Q: The target is a rubrerythrin diiron-binding domain-containing protein from unclassified Candidatus Omnitrophota, possibly just one domain of it. Its sequence is: MNILDHAMQIEKEGEQIYREFATASPSEELSTVFNWLADAELRHFELFRSMKDQQFPALEESPLLENVVNVFQKIKENKDHNSFKSNKGDVYKRALSIEEKMAAFYNEKAEESDDANKKEIFKKIALEEKRHQHIIENIINLVNNPEIWIKEGKFREILDFYPL

The starting design, a 68-residue minibinder, is: MSIYFALFMLFLELAAGKPSSDTEDEFFDAMDRIADSGDEDDINEAISKIAEISGKSEDEIREMLEDA

Predicted starting complex, target first:
């Protein structure tokens, strides 16, 4: 079994984790963001499946970061900010750790690849996992300390993780 | 979180950045069988290979899996 089969399995479980977060969240806004993260993991699964078949589809830029920023702006404008406080920060930290490990893993596989098409896909997926890290960090900060999160208003910084 | 996923994440934590080896290949062979059946013997083999790569005891690896 090759590494793409393992990557597919891991991305499928990553999707399921985010689906569970979406279902468990009392916030409609955070559920939407978690489902978008789950959708991104499913697209990675499908992309790895295409690579197994020696197919390398064009990698279109996702509107994920812009969409998430718009949701975060809506949350900031909602004056009932304490409704986002929860004890889920530690659960979400586990997802952050998973994203860090996945980004490092895919970067390593990109560096090991002699095939330019495979290398490009691994690099793009690793970058998307890094973007997911920043989204999750923002969610952790929001649910741990909503008042600080609103006051500092730094969630727009996630847009800085588009490549130059 | 499945045992497959937990073992994979633990491998990434403890073995990441090390040169490819026969032990790593044996780990992934065990993981392939775990994905198919989840056999306890294959899980124990995966734990043994993580322990060998990381220099930790198998008991340490089992404890880390329980904490995951």
């Amino acid at each position: 079994m090759n590494i793409l089969d393992h990557a597919m399995q891991i991305e499928k479980e990553g999707e399921q984790i985010y689906r569970e977060f979406a279902t468990a969240s009392p916030s409609e806004e955070l559920s939407t963001v978690f489902n978008w993260l789950a959708d991104a993991e499913l697209r990675h699964f499908e992309l790895f499946r295409s690579m197994k078949d020696q197919q390398f589809p064009a990698l279109e830029e996702s509107p994920l970061l812009e969409n998430v920023v718009n949701v975060f702006q809506k949350i900031k404008e909602n004056k009932d900010h304490n409704s986002f406080k929860s004890n889920k920060g530690d659960v979400y930290k586990r997802a952050l750790s998973i994203e860090e490990k996945m980004a490092a893993f895919y970067n390593e596989k990109a560096e090991e690849s002699d095939d330019a098409n495979k290398k490009e896909i691994f690099k793009k997926i690793a970058l998307e996992e890094k973007r997911h890290q920043h989204i999750i960090e923002n969610i952790i900060n929001l649910v741990n300390n909503p008042e600080i999160w609103i006051k500092e208003g730094k969630f727009r910084e996630i847009l800085d993780f588009y490549p130059l | 979180m499945s045992i497959y996923f937990a073992l994979f994440m633990l491998f990434l934590e403890l073995a990441a950045g090390k040169p490819s080896s026969d032990t790593e290949d044996e780990f992934f062979d065990a993981m392939d069988r775990i994905a198919d059946s989840g056999d306890e013997d294959d899980i124990n083999e995966a734990i043994s290979k993580i322990a060998e790569i990381s220099g930790k005891s198998e008991d340490e690896i089992r404890e880390m899996l329980e904490d995951a």

How does it sit?

A: All structures and binding outcomes here are computed, not measured. The binder's first helix lays Y4, F5, F8, M9, L12 and E13 across a helical surface formed by target H6, Q9, I10, E13, I17, I98, K101 and F105. Binder S2 hydrogen-bonds to target E13, and Y4 to target H6. From the binder's second helix, F28 rests on target I3 and H6, and D32 on target M1.

Q: What happens when the binder gets Y4N, E13Q and F28H?

A: A large loss is predicted. The mutant has no reliable bound position, so its contacts are unknown. Y4 and F28 both cover target H6, and smaller, more polar replacements plausibly weaken that cover, though E13Q may contribute too.

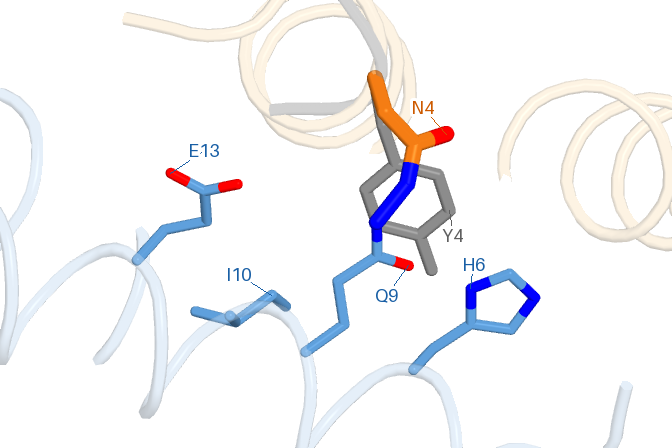
Y4N beside target H6, Q9, I10 and E13, with the old side chain gray, the new one orange and target residues blue. Throughout, dashed lines are the polar contacts of just the one model drawn; some don't hold up in repeat predictions, and the text doesn't count them.

Q: What about A35M, in the second helix?

A: It is predicted to boost binding. Alanine has no lasting contact, whereas methionine reaches target H6 and Q9. Binder Y4 and M9 slip off target I10, but the added packing from a long, flexible side chain apparently outweighs that. This becomes the best design so far.

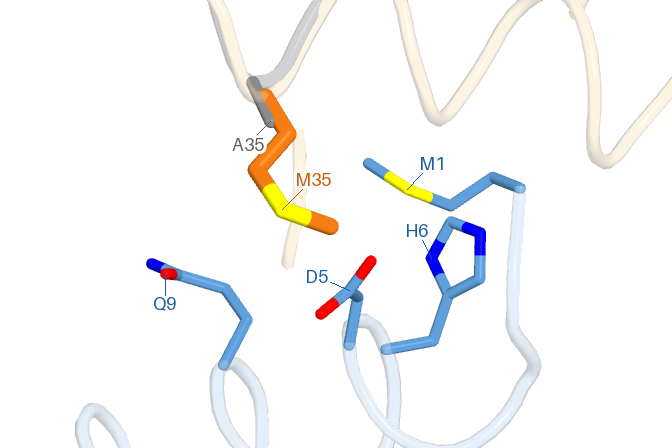
A35M with target M1, D5, H6 and Q9.

Q: And M35R at that same position?

A: Arginine is inferior by the score. It still lies against target Q9 but exchanges packing on target H6 for a hydrogen bond. Nonpolar cover seems worth more here, perhaps because a charged group is costly to take out of water. M35 stays.

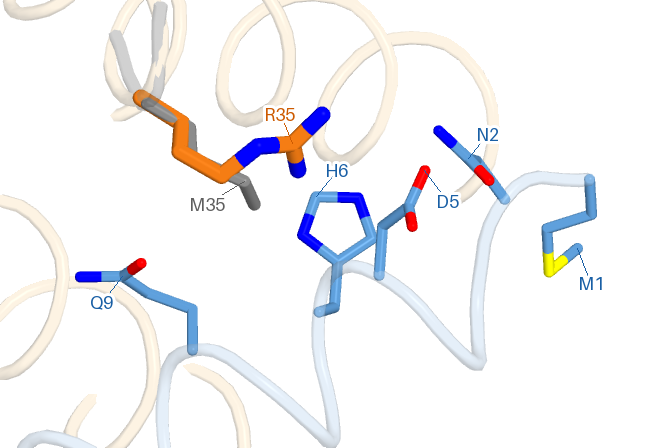
M35R with target M1, N2, D5, H6 and Q9.

Q: How do F5Q, E24I and D32N fare together?

A: They are expected to hurt badly, and the model cannot place this binder with confidence. In the best design so far, F5 spans target I10, E13, I17 and I98, D32 hydrogen-bonds to target H6, and E24 only grazes target K109. Putting polar glutamine on a largely hydrophobic patch is the likeliest cause, though it is not isolated.

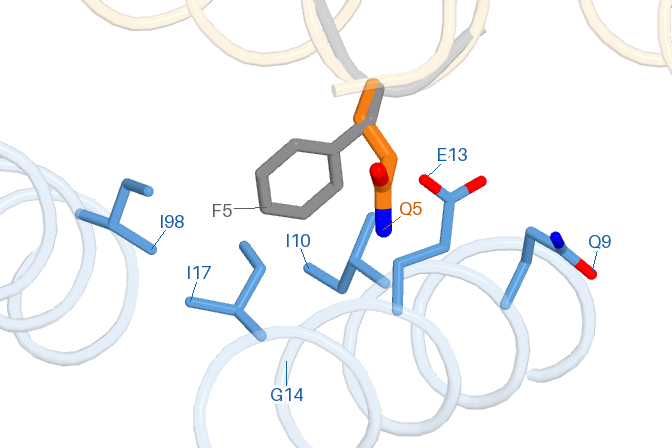
F5Q laid onto the earlier design's pose, with target Q9, I10, E13, G14, I17 and I98.

Q: What comes of A16F, I34V, D41E and A68Q?

A: The set is predicted to be beneficial. None of the original residues has a stable contact, and neither does V34 or E41. F16, however, extends the first helix's nonpolar face onto target A104, F105 and E108, while Q68 forms a backbone hydrogen bond with target R94. Either addition could explain the result, and all four edits carry forward.

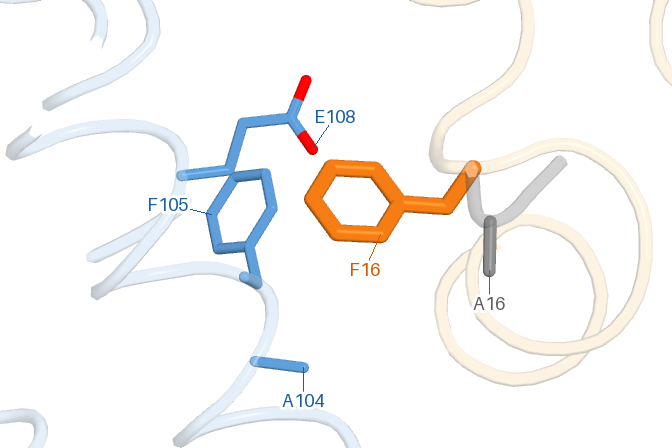
A16F with target A104, F105 and E108.

Q: What does D67L do in the fourth helix?

A: It is predicted to be neutral. Neither side chain engages the target, so leucine's hydrophobic surface has no partner there. D67 remains.

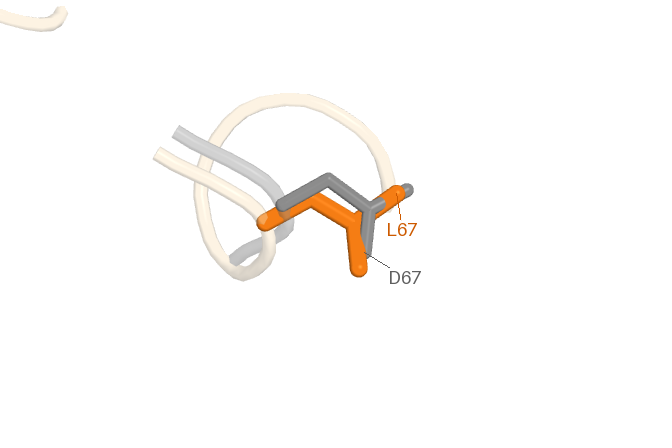
D67L, with no target residue close enough to draw.

Q: What about F5W, F8V, D25E and Q68E?

A: This mutant is far inferior by the score. W5 keeps the partners of F5, but V8 holds only target I10, losing target H6 and F105. E25 gives up a faint touch on target M1, E68 swaps its backbone hydrogen bond for a salt bridge with target R94, and binder E24 ends up near the like-charged target E112. Valine is probably too short for its place, although tryptophan's bulk could also matter.

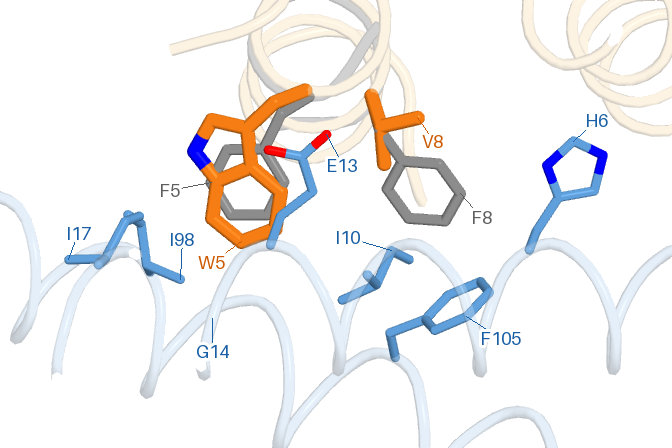
F5W and F8V with target H6, I10, E13, G14, I17, I98 and F105.

Q: And M9E by itself?

A: It is predicted to diminish binding. Methionine lies against target I10, I98 and K101. Glutamate keeps I98 but leaves the others for a salt bridge with target R94, and binder F8 shifts from target H6 to M102. The ion pair apparently cannot repay the lost hydrophobic packing, so M9 stays.

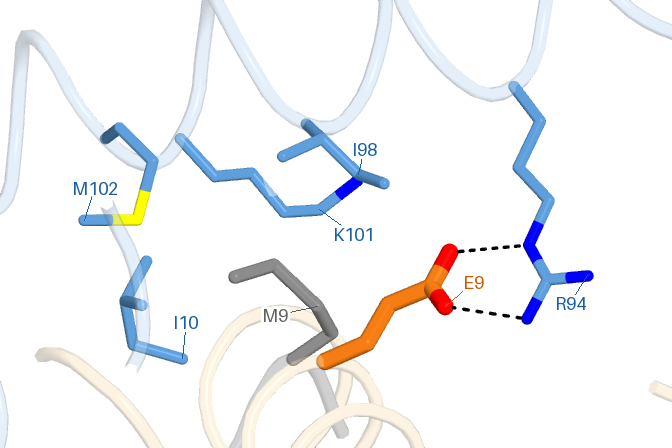
M9E with target I10, R94, I98, K101 and M102.

Q: How does the first helix take F8E, M9L, L12I and F16M?

A: The predicted loss is severe, with no dependable pose to inspect. All four original residues belong to the nonpolar face, which covers target I10, I98 and F105 among others. A charge at position 8 would probably be buried, making it the main suspect, but the other edits reshape that face too.

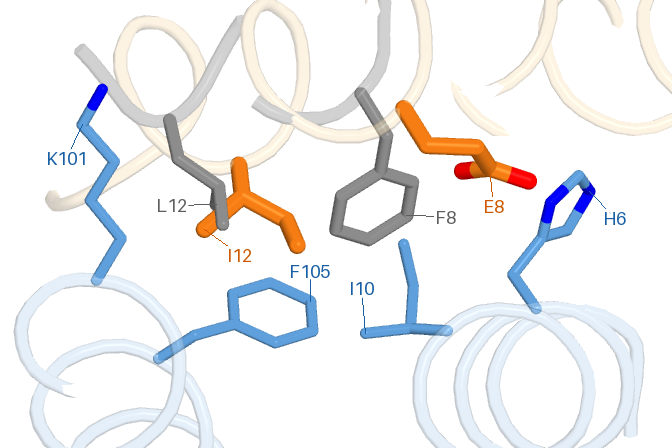
F8E and L12I with target H6, I10, K101 and F105.

Q: What follows from A6K, E13D and D36E?

A: The score is essentially unchanged, and none is kept. Binder positions 6 and 36 stay free of the target. Binder E13 has a salt bridge with target K101, whereas the shorter aspartate only rests against it. Binder M1 also picks up target I17, which might offset that.

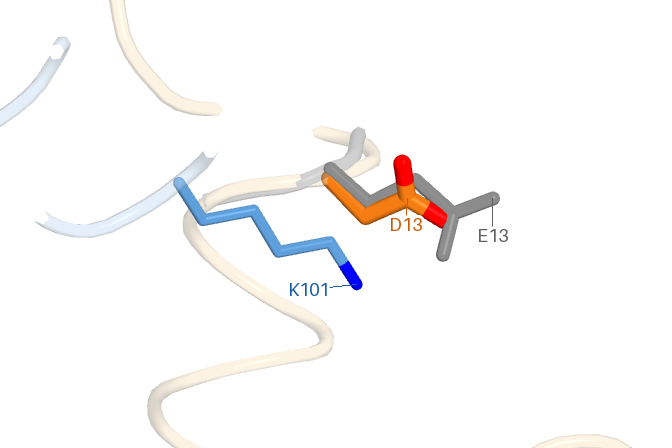
E13D with target K101.

Q: And F11Y?

A: It is expected neither to help nor to hurt. Although position 11 lies in the first helix, neither ring settles against the target, and the added hydroxyl finds no partner there. F11 is retained.

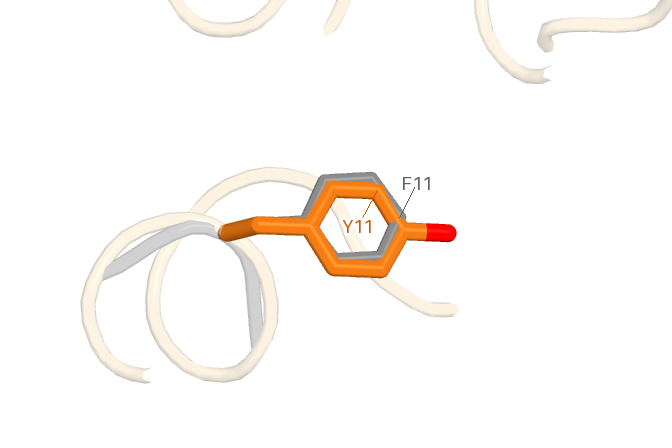
F11Y, with no target residue near enough to show.

Q: What about P19A, D29E and M64A?

A: Together they are superior by the score and make the new best design so far. None of the new residues holds a contact, and D29 only brushes target M1 beforehand. Elsewhere, binder F28 gains target F105, while binder E24 approaches the like-charged target E112. A small shift in the fold is conceivable, but the contacts do not clearly explain the predicted gain.

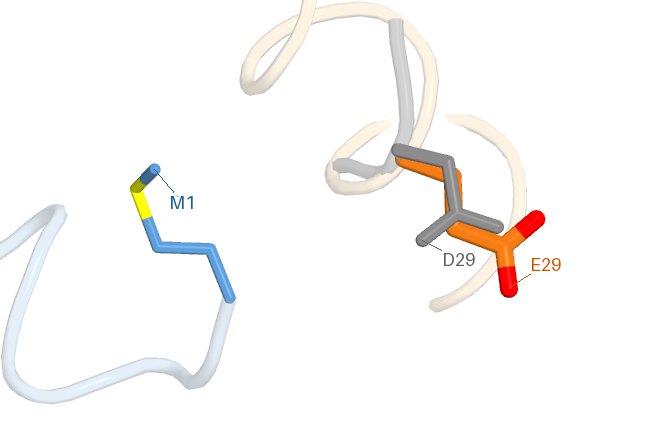
D29E with target M1.

Q: What does E13D do alone?

A: The edit is predicted to be neutral. Aspartate again leans on target K101 without the salt bridge, which suggests that this ion pair adds little, as is common for charges exposed to water. Binder E13 stays.

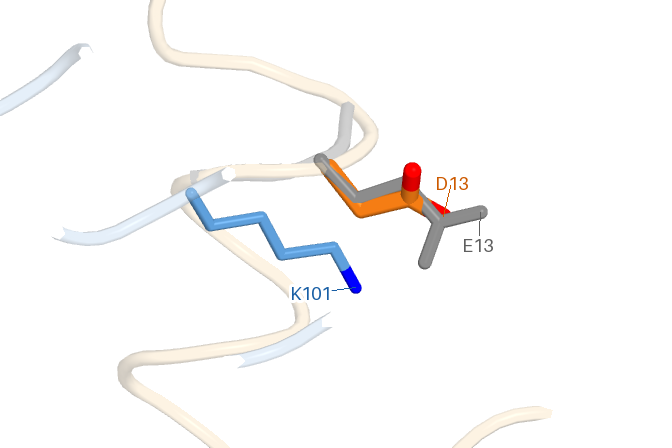
E13D beside target K101.

Q: And I61V, in the fourth helix?

A: Predicted binding stays about level. Neither residue has a persistent target contact, and trimming one carbon appears to be tolerated. I61 is kept.

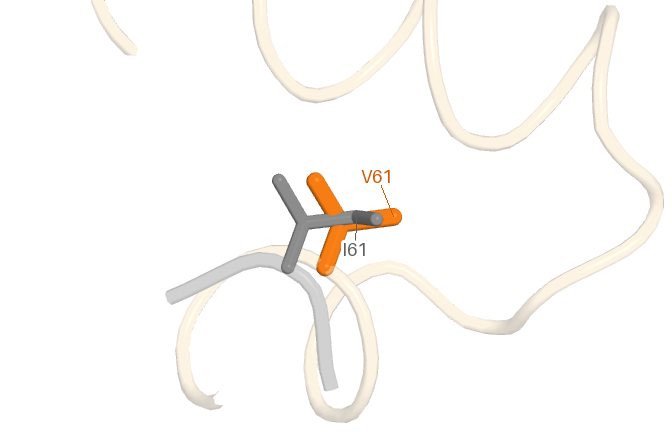
I61V, with no target residue in drawing range.

Q: How do Y4K, F8W and L12F come out?

A: They are predicted to be strongly deleterious. K4 retains target Q9 but loses target I10 and the hydrogen bond to target H6. W8 keeps I10 and trades target M102 and F105 for H6. F12 adds target I10 and a backbone hydrogen bond to target K101, yet binder F5 loses target I98, and binder M9 loses target I10 and M102. The larger rings may crowd their neighbors, though removing Y4 could be just as costly.

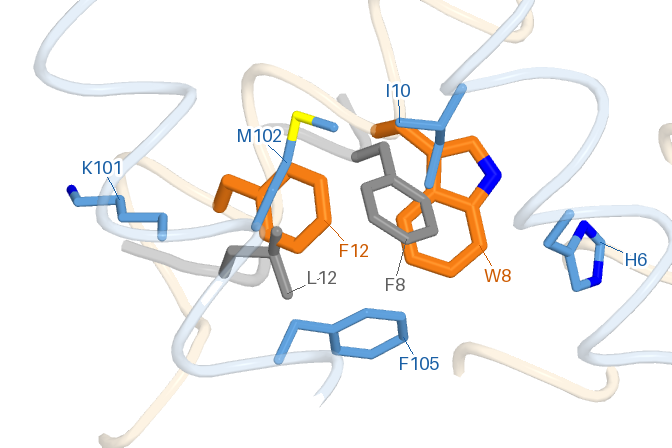
L12F and F8W with target H6, I10, K101, M102 and F105.

Q: What about Y4F, F16Y and E24A?

A: Predicted binding drops sharply, and no trustworthy pose emerges. Y4F removes the hydroxyl that can hydrogen-bond to target H6, F16Y adds one near target F105 and E108, and E24A deletes a salt bridge with target K109 along with a possible repulsion from target E112. The edits look mild, and their effects cannot be separated.

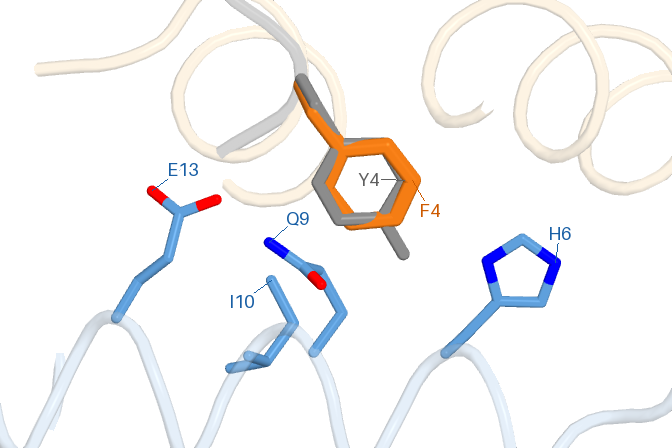
Y4F laid onto the earlier design's pose, with target H6, Q9, I10 and E13.

Q: And F16L with A30K, D36E and E66A?

A: This mutant roughly ties by the score and is not adopted. L16 covers target F105 and E108 as phenylalanine does, and also meets target A104. Positions 30 and 66 remain out of contact, and 36 still just skims target M1. Some neighboring contacts shift, but position 16 seems to need nonpolar bulk more than a ring.

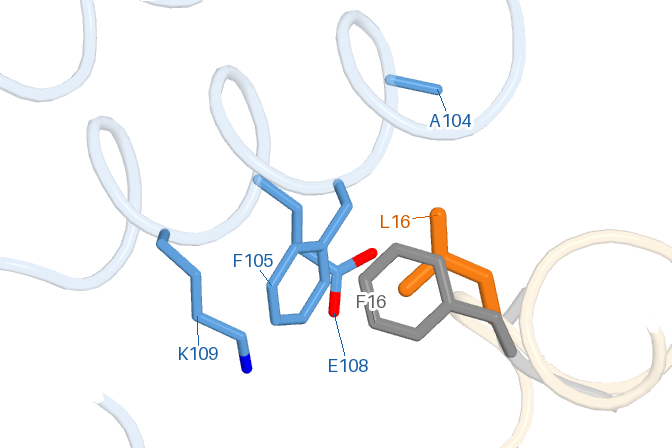
F16L with target A104, F105, E108 and K109.

Q: What happens with M1I, Y4E and F28S?

A: They are expected to hurt a great deal. I1 loses a slight touch on target E13 and I98, and E4 keeps none of the tyrosine's contacts. S28 hydrogen-bonds to the backbone of target I3 but gives up the ring's packing on target I3, H6 and F105. Binder M35 also leaves target H6 and Q9, so the cover around that histidine seems to come apart.

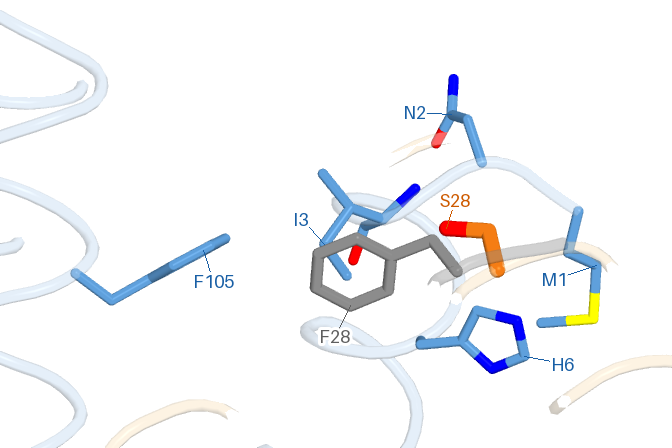
F28S with target M1, N2, I3, H6 and F105.

Q: How about F5L, F8L, L12E and F28Y?

A: The result is a large predicted loss. L5 lets go of target I10 and I17, and L8 of target M102 and F105. E12 keeps its partners but brings a negative charge near target E108. Y28 extends to target M1 and K109, while binder Y4 and M9 lose target I10. Thinner packing and charge repulsion could both contribute.

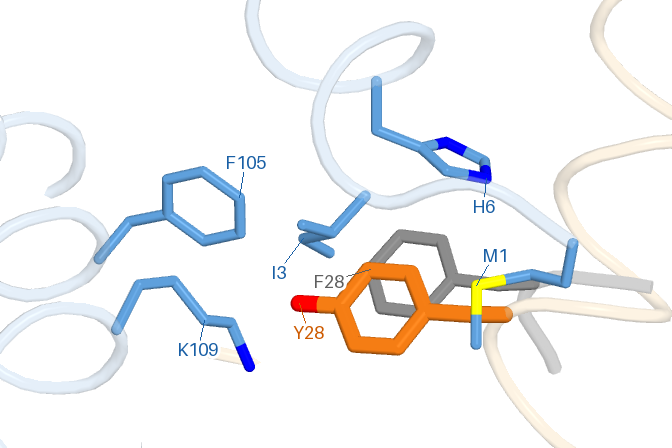
F28Y with target M1, I3, H6, F105 and K109.

Q: Which design is best overall?

A: The one carrying A16F, P19A, D29E, I34V, A35M, D41E, M64A and A68Q. It is far superior to the start by the score, and its interface is modelled with confidence. Its sequence is: MSIYFALFMLFLELAFGKASSDTEDEFFEAMDRVMDSGDEEDINEAISKIAEISGKSEDEIREALEDQ

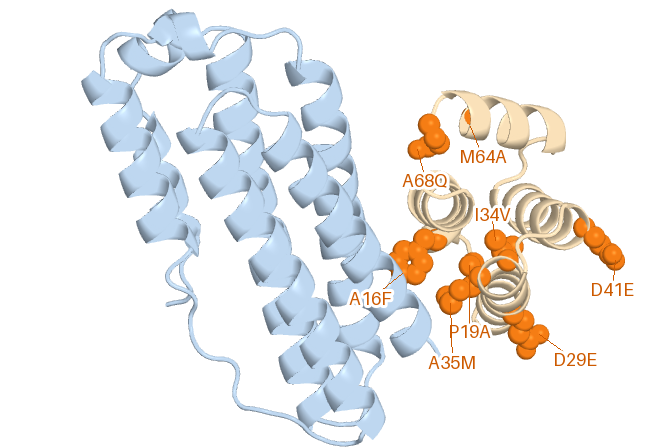
The final complex, with the target pale blue, the binder pale orange and side chains that differ from the start as orange spheres.

Q: What does this target want from a binder?

A: The predictions favor a continuous nonpolar face over target I10, I17, I98, M102 and F105. Binder F5, F8, M9 and L12 supply it, extended by phenylalanine or perhaps leucine at 16. Around target H6, they favor tyrosine at 4, an aromatic ring at 28 and methionine at 35, with hydrogen bonds from Y4 and D32. Binder S2 and the acids at 13 and 24 meet target E13, K101 and K109 respectively, although the salt bridge from 13 appears dispensable.

They disfavor trading packing for charge, as M9E and M35R show individually. Replacing Y4, F5, F8, L12 or F28 also looks risky, though that evidence comes only from combined edits. Single edits away from the target, at 11, 61 and 67, leave predicted binding about where it is.